# Mutations at the interface of an antibody Fv with Psb28

The target is the photosystem II reaction center Psb28 protein from Synechocystis sp.

Target sequence: AEIQFSKGVAETVVPEVRLSKSKNGQSGMAKFYFLEPTILAKESTDDITGMYLIDDEGEIITREVKGKFINGRPTAIEATVILNSQPEWDRFMRFMERYGAENGLGFSKSE

Starting Fv, numbered sequentially along each chain: VH: QVQLVQSGAEVKKPGASVKVSCKASGYTFTNFYINWVRQAPGQGLEWMGDINTKTGETQYDKKFQGRVTMTRDTSISTAYMELSRLRSDDTAVYYCARSFRFVNFFFAMSVWGQGTTVTVSS VL: DIQMTQSPSFLSASVGDRVTITCRASQGIDFALAWYQQKPEKAPKRLIYAATVLSSGVPSRFSGSGSGTEFTLTISSLQPEDFATYYCQQVYSYPLTFGQGTKLEIK

All structures and mutational effects described here come from computation, not from experiment.

## CDR-L2 and the heavy-chain loops

The first mutant combines heavy-chain Tyr33 to Ser and Arg101 to Leu with light-chain Ala50 to Tyr and Val53 to His, and is expected to reduce affinity relative to the starting design. Light-chain Tyr50 reaches target Leu19, Lys21 and Met93, and His53 hydrogen-bonds to target Lys21 and Asp90. However, the Fv shifts, and the heavy chain loses its packing against target Phe107 and its backbone hydrogen bond to target Gly106. These losses may outweigh the gains.

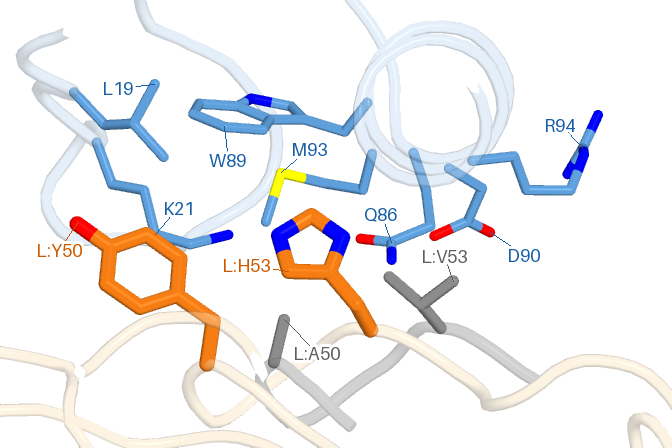
Light-chain Val53 to His and Ala50 to Tyr are shown with old side chains in gray, new ones in orange, and target residues, including Lys21, Asp90 and Met93, in blue. Here and below, any dashes link polar atoms that lie close in one sampled model; the text follows the consensus of the predictions, so the two can differ.

## The center of CDR-H3

Heavy-chain Phe102 to Met alone is expected to reduce affinity, though with some doubt. Both side chains lie against target Val17, Leu19 and Met96, and methionine exchanges target Leu105 for Met93. Either suits this hydrophobic patch chemically, so any cost may arise elsewhere, as heavy-chain Asn52 and Lys54 leave target Phe107.

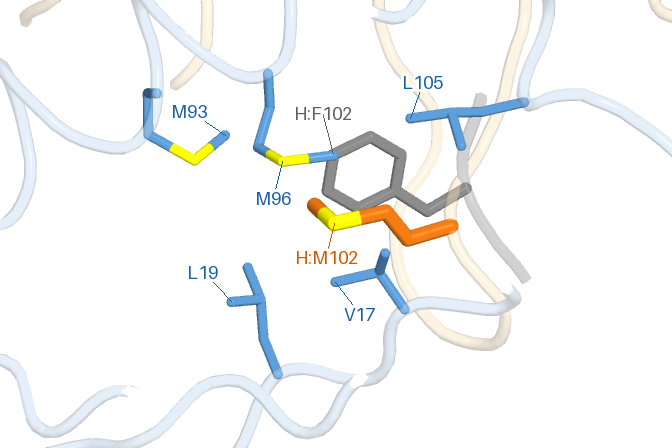
Heavy-chain Phe102 to Met is shown with target Val17, Leu19, Met93, Met96 and Leu105.

Mutating heavy-chain Asn52 to Leu, Arg101 to Asp and Phe102 to Ile is predicted to reduce affinity. Ile102 keeps target Leu105 but gives up Val17, Leu19 and Met96, suggesting that it covers too little of the patch. A new salt bridge between heavy-chain Asp50 and target Lys109 apparently does not compensate.

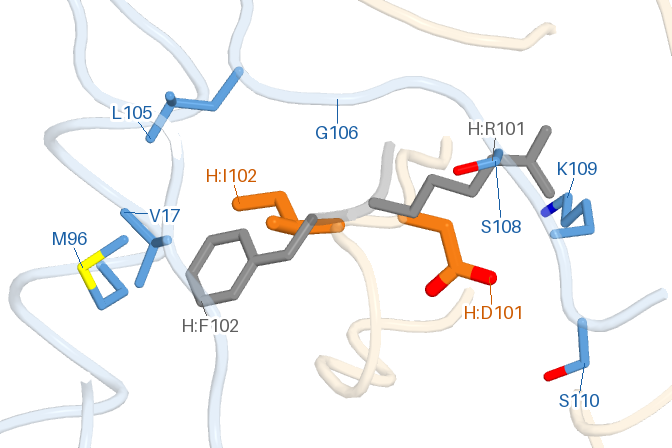
Heavy-chain Arg101 to Asp and Phe102 to Ile appear with target Val17, Met96, Leu105 and Lys109.

With heavy-chain Arg101 to Ser and Val103 to Tyr, plus light-chain Asp30 to Glu, expected affinity stays about the same. The Fv repositions, and heavy-chain Tyr103 meets target Gly100, Leu105 and Phe107 while hydrogen-bonding to the backbone of target Met96. This may offset the backbone bond lost at heavy-chain position 101. Light-chain position 30 makes no lasting contact with either residue.

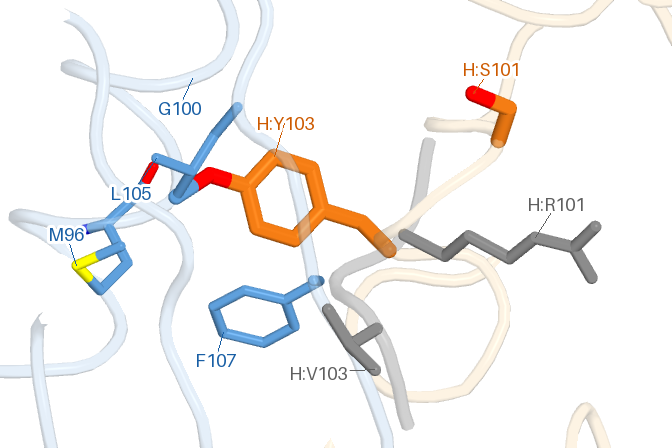
Heavy-chain Val103 to Tyr and Arg101 to Ser are shown near target Met96, Gly100, Leu105 and Phe107, with the old binder overlaid on the new pose.

Heavy-chain Phe102 to Leu, Val103 to Leu and Phe107 to Arg together leave predicted affinity essentially unchanged. Arginine abandons the contacts that the ring made with target Met93, Met96 and Glu97. In the altered pose, heavy-chain Leu102 forms a backbone hydrogen bond with target Gly106 and Leu103 reaches target Leu19, which may balance the loss.

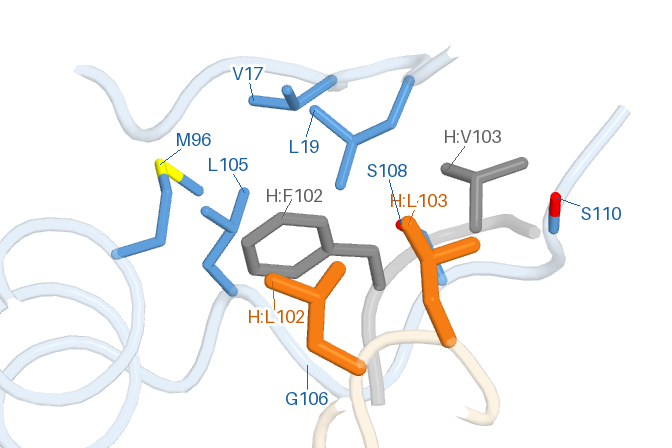
Heavy-chain Phe102 to Leu and Val103 to Leu are drawn with target Leu19, Met96, Leu105, Gly106 and Ser110.

A mutant carrying heavy-chain Phe100 to Thr, Arg101 to Asn, Phe102 to Trp and Phe107 to Lys is also expected to have little effect on affinity. Thr100 only grazes target Glu97, and Lys107 disengages. As the Fv moves, Trp102 settles against target Met96, Glu97 and Phe107, possibly substituting for the removed rings. The starting design remains the running best.

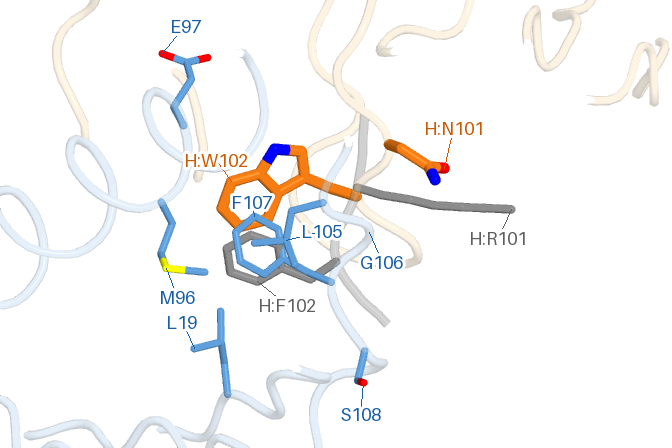
Heavy-chain Phe102 to Trp and Arg101 to Asn appear beside target Met96, Glu97, Gly106 and Phe107.

## CDR-H3 and the flanking contacts

Heavy-chain Tyr33 to Asp and Val103 to Thr, with light-chain Thr52 to Ser, are expected to reduce affinity. Heavy-chain Thr103 gains a hydrogen bond to the backbone of target Val17, and light-chain Ser52 trades target Asp90 for Lys21 as a partner. Packing suffers, however: heavy-chain Asp33 scarcely reaches target Phe107, heavy-chain Phe107 leaves target Met93, and light-chain Phe31 leaves target Leu19. Heavy-chain Arg101 also approaches target Lys109, where like charges may repel.

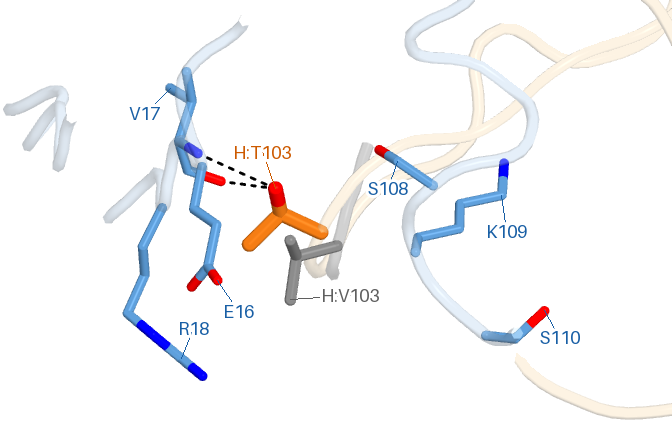
Heavy-chain Val103 to Thr is shown with target Glu16, Val17, Arg18 and Lys109.

Combining heavy-chain Asn31 to Gly, Phe100 to Tyr and Asn104 to Ile with light-chain Val53 to Tyr is expected to reduce affinity greatly. The complex cannot be modelled reliably, so the new contacts are unknown. The original asparagines hydrogen-bond to the target backbone at Ala101 and Leu19, which neither replacement can do through a side chain. That loss is a plausible cause, but the added tyrosines could also contribute.

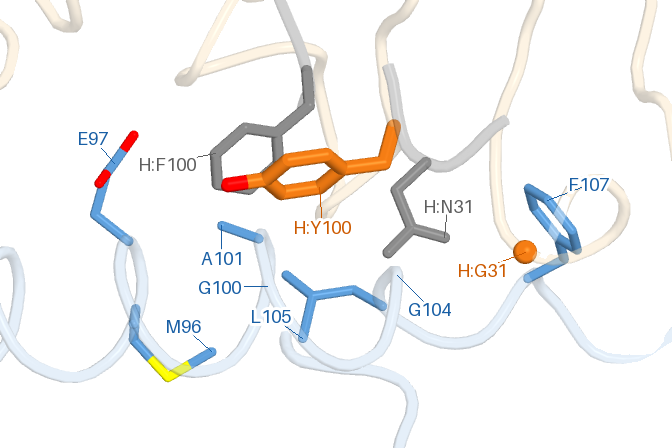
Heavy-chain Phe100 to Tyr and Asn31 to Gly are drawn with target Glu97, Gly100, Ala101 and Gly104.

Heavy-chain Phe100 to Leu alone is expected to enhance affinity, and this mutant becomes the running best. Leucine rests on target Glu97 and Gly100, as phenylalanine does. Glycine leaves the helix backbone exposed, and a smaller aliphatic group may fit that surface more comfortably. The contacts alone do not explain the gain, since some packing on target Phe107 and Lys109 is lost elsewhere.

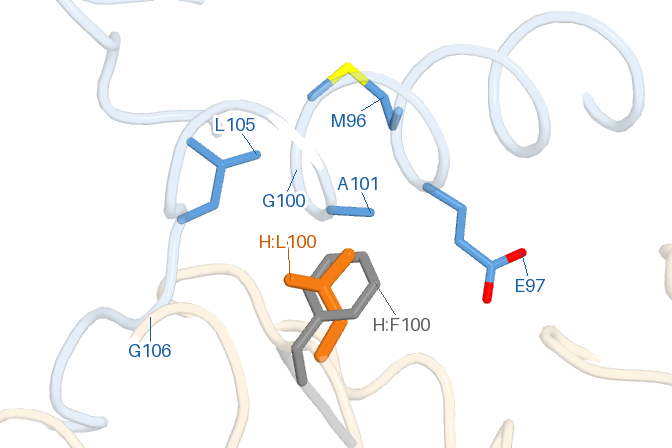
Heavy-chain Phe100 to Leu appears with target Met96, Glu97, Gly100, Ala101 and Leu105.

Adding heavy-chain Phe102 to Met, Val103 to Tyr and Ser110 to Asp leaves expected affinity level with the running best, and these mutations are not retained. Met102 preserves contact with target Met96 and Leu105. Tyr103 keeps valine's contact with target Phe107 and adds packing and a hydrogen bond to target Arg18. Asp110, however, places a negative charge near target Glu97, which may cancel a benefit.

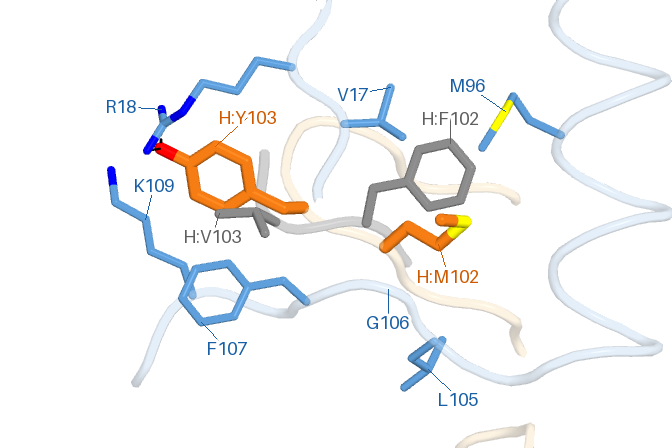
Heavy-chain Val103 to Tyr and Phe102 to Met are shown with target Arg18, Met96, Leu105 and Phe107.

For heavy-chain Asn31 to Phe and Ser110 to Tyr, together with light-chain Tyr49 to Leu and Thr52 to Leu, the prediction is reduced affinity. Heavy-chain Phe31 lies along target Glu102 to Gly104 but lacks the hydrogen bond to target Ala101, while Tyr110 only brushes target Glu97. The light-chain leucines find new packing but forfeit side-chain hydrogen bonds to target Glu97, Gln86 and Asp90. Nonpolar contact appears to be a poor substitute for these polar pairings.

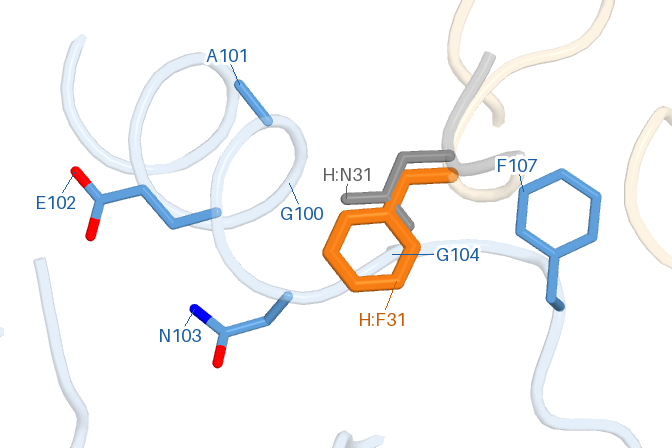
Heavy-chain Asn31 to Phe is drawn beside target Ala101, Glu102, Asn103 and Gly104.

## The strand-facing side of CDR-H3 and noncontact positions

Heavy-chain Thr55 to Ser, Phe102 to Met and Val103 to Tyr, with light-chain Val91 to Thr, are expected to enhance affinity slightly, and all join Leu100 in the running best. Heavy-chain Met102 covers target Val17, Leu19 and Met96, while Tyr103 lies against target Glu16 and Arg18. The other mutated positions make no persistent contact. The same methionine and tyrosine gave no net gain alongside heavy-chain Asp110, which is consistent with a charge penalty there, although the accompanying mutations also differ.

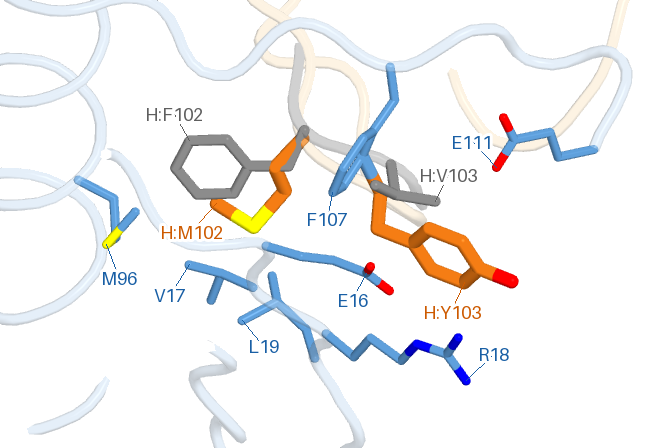
Heavy-chain Phe102 to Met and Val103 to Tyr appear with target Glu16, Val17, Arg18, Leu19 and Met96.

Heavy-chain Thr53 to Ser and Phe106 to Asn, with light-chain Ile29 to Val, bring a slight expected enhancement of affinity and are carried into the running best. None of these positions holds a stable contact with the target before or after mutation. An indirect effect on loop shape is possible, but the contacts offer no explanation.

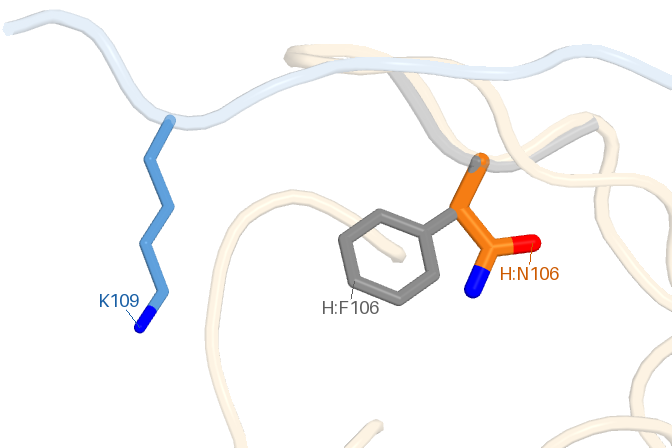
Heavy-chain Phe106 to Asn is shown with target Lys109.

Changing heavy-chain Leu100 to Phe, Met102 to Phe and Tyr103 to Thr is expected to reduce affinity, so the running best stands. Phe100 loses contact with target Glu97, and Phe102 exchanges target Leu105 for Met96. Thr103 still touches target Arg18 but no longer hydrogen-bonds to it or reaches target Glu16. The result agrees with the earlier preference for leucine at heavy-chain position 100, without isolating any one mutation.

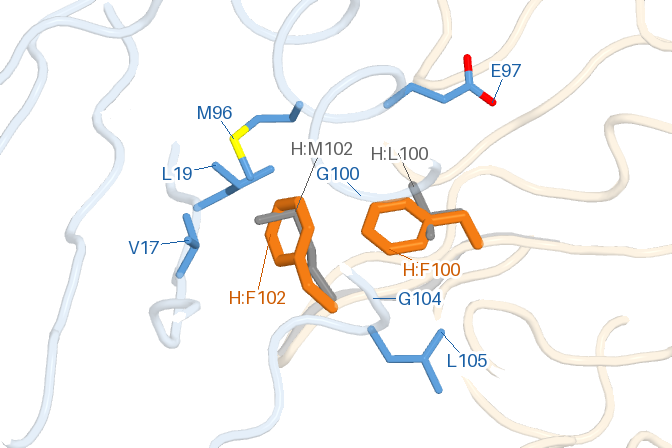
Heavy-chain Met102 to Phe and Leu100 to Phe are drawn with target Val17, Leu19, Met96, Glu97, Gly100 and Leu105.

## The complete interface

The best design overall carries heavy-chain Thr53 to Ser, Thr55 to Ser, Phe100 to Leu, Phe102 to Met, Val103 to Tyr and Phe106 to Asn, with light-chain Ile29 to Val and Val91 to Thr. Together these are expected to enhance affinity greatly over the starting design, and the interface is modelled with confidence.

Final Fv: VH: QVQLVQSGAEVKKPGASVKVSCKASGYTFTNFYINWVRQAPGQGLEWMGDINSKSGETQYDKKFQGRVTMTRDTSISTAYMELSRLRSDDTAVYYCARSLRMYNFNFAMSVWGQGTTVTVSS VL: DIQMTQSPSFLSASVGDRVTITCRASQGVDFALAWYQQKPEKAPKRLIYAATVLSSGVPSRFSGSGSGTEFTLTISSLQPEDFATYYCQQTYSYPLTFGQGTKLEIK

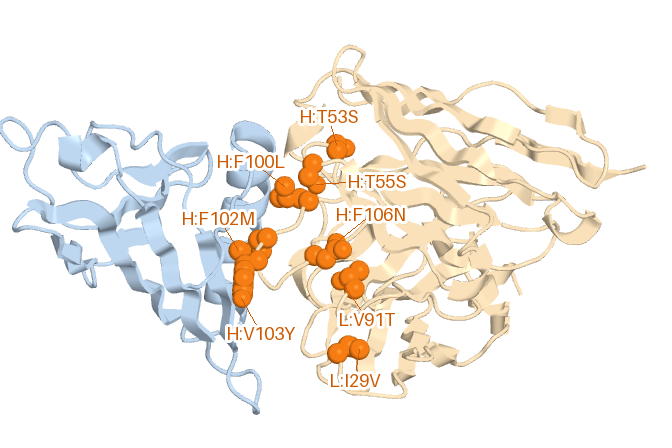
The final complex is shown with the target in pale blue, the binder in pale orange, and side chains that differ from the start as orange spheres.

The predictions favor a binder whose CDR-H3 spans the target helix around Met93 to Gly100 and the target strand from Glu16 to Leu19. At heavy-chain position 100, leucine is preferred to phenylalanine, the only gain traced to a single mutation. Heavy-chain position 102 suits a hydrophobic side chain that reaches the patch around target Val17, Leu19 and Met96, with methionine favored only in combination. At heavy-chain position 103, tyrosine can both pack against and hydrogen-bond to target Arg18. Heavy-chain Phe105 and Phe107 and light-chain Phe31 and Val53 cover the surface around target Leu19, Trp89 and Met93, although heavy-chain Phe107 can be replaced when neighboring residues and the pose also change.

Around this core, the predictions favor keeping polar partners: heavy-chain Asn31 and Asn104 for the target backbone, light-chain Arg46 and Tyr49 for target Glu97, and light-chain Thr52 for target Gln86 and Asp90. Combined mutants argue against making these positions nonpolar and, more tentatively, against placing an acidic residue beside target Glu97. Contacts with the target segment from Phe107 onward are absent from the best design and do not appear worth gaining at the expense of the helix and strand.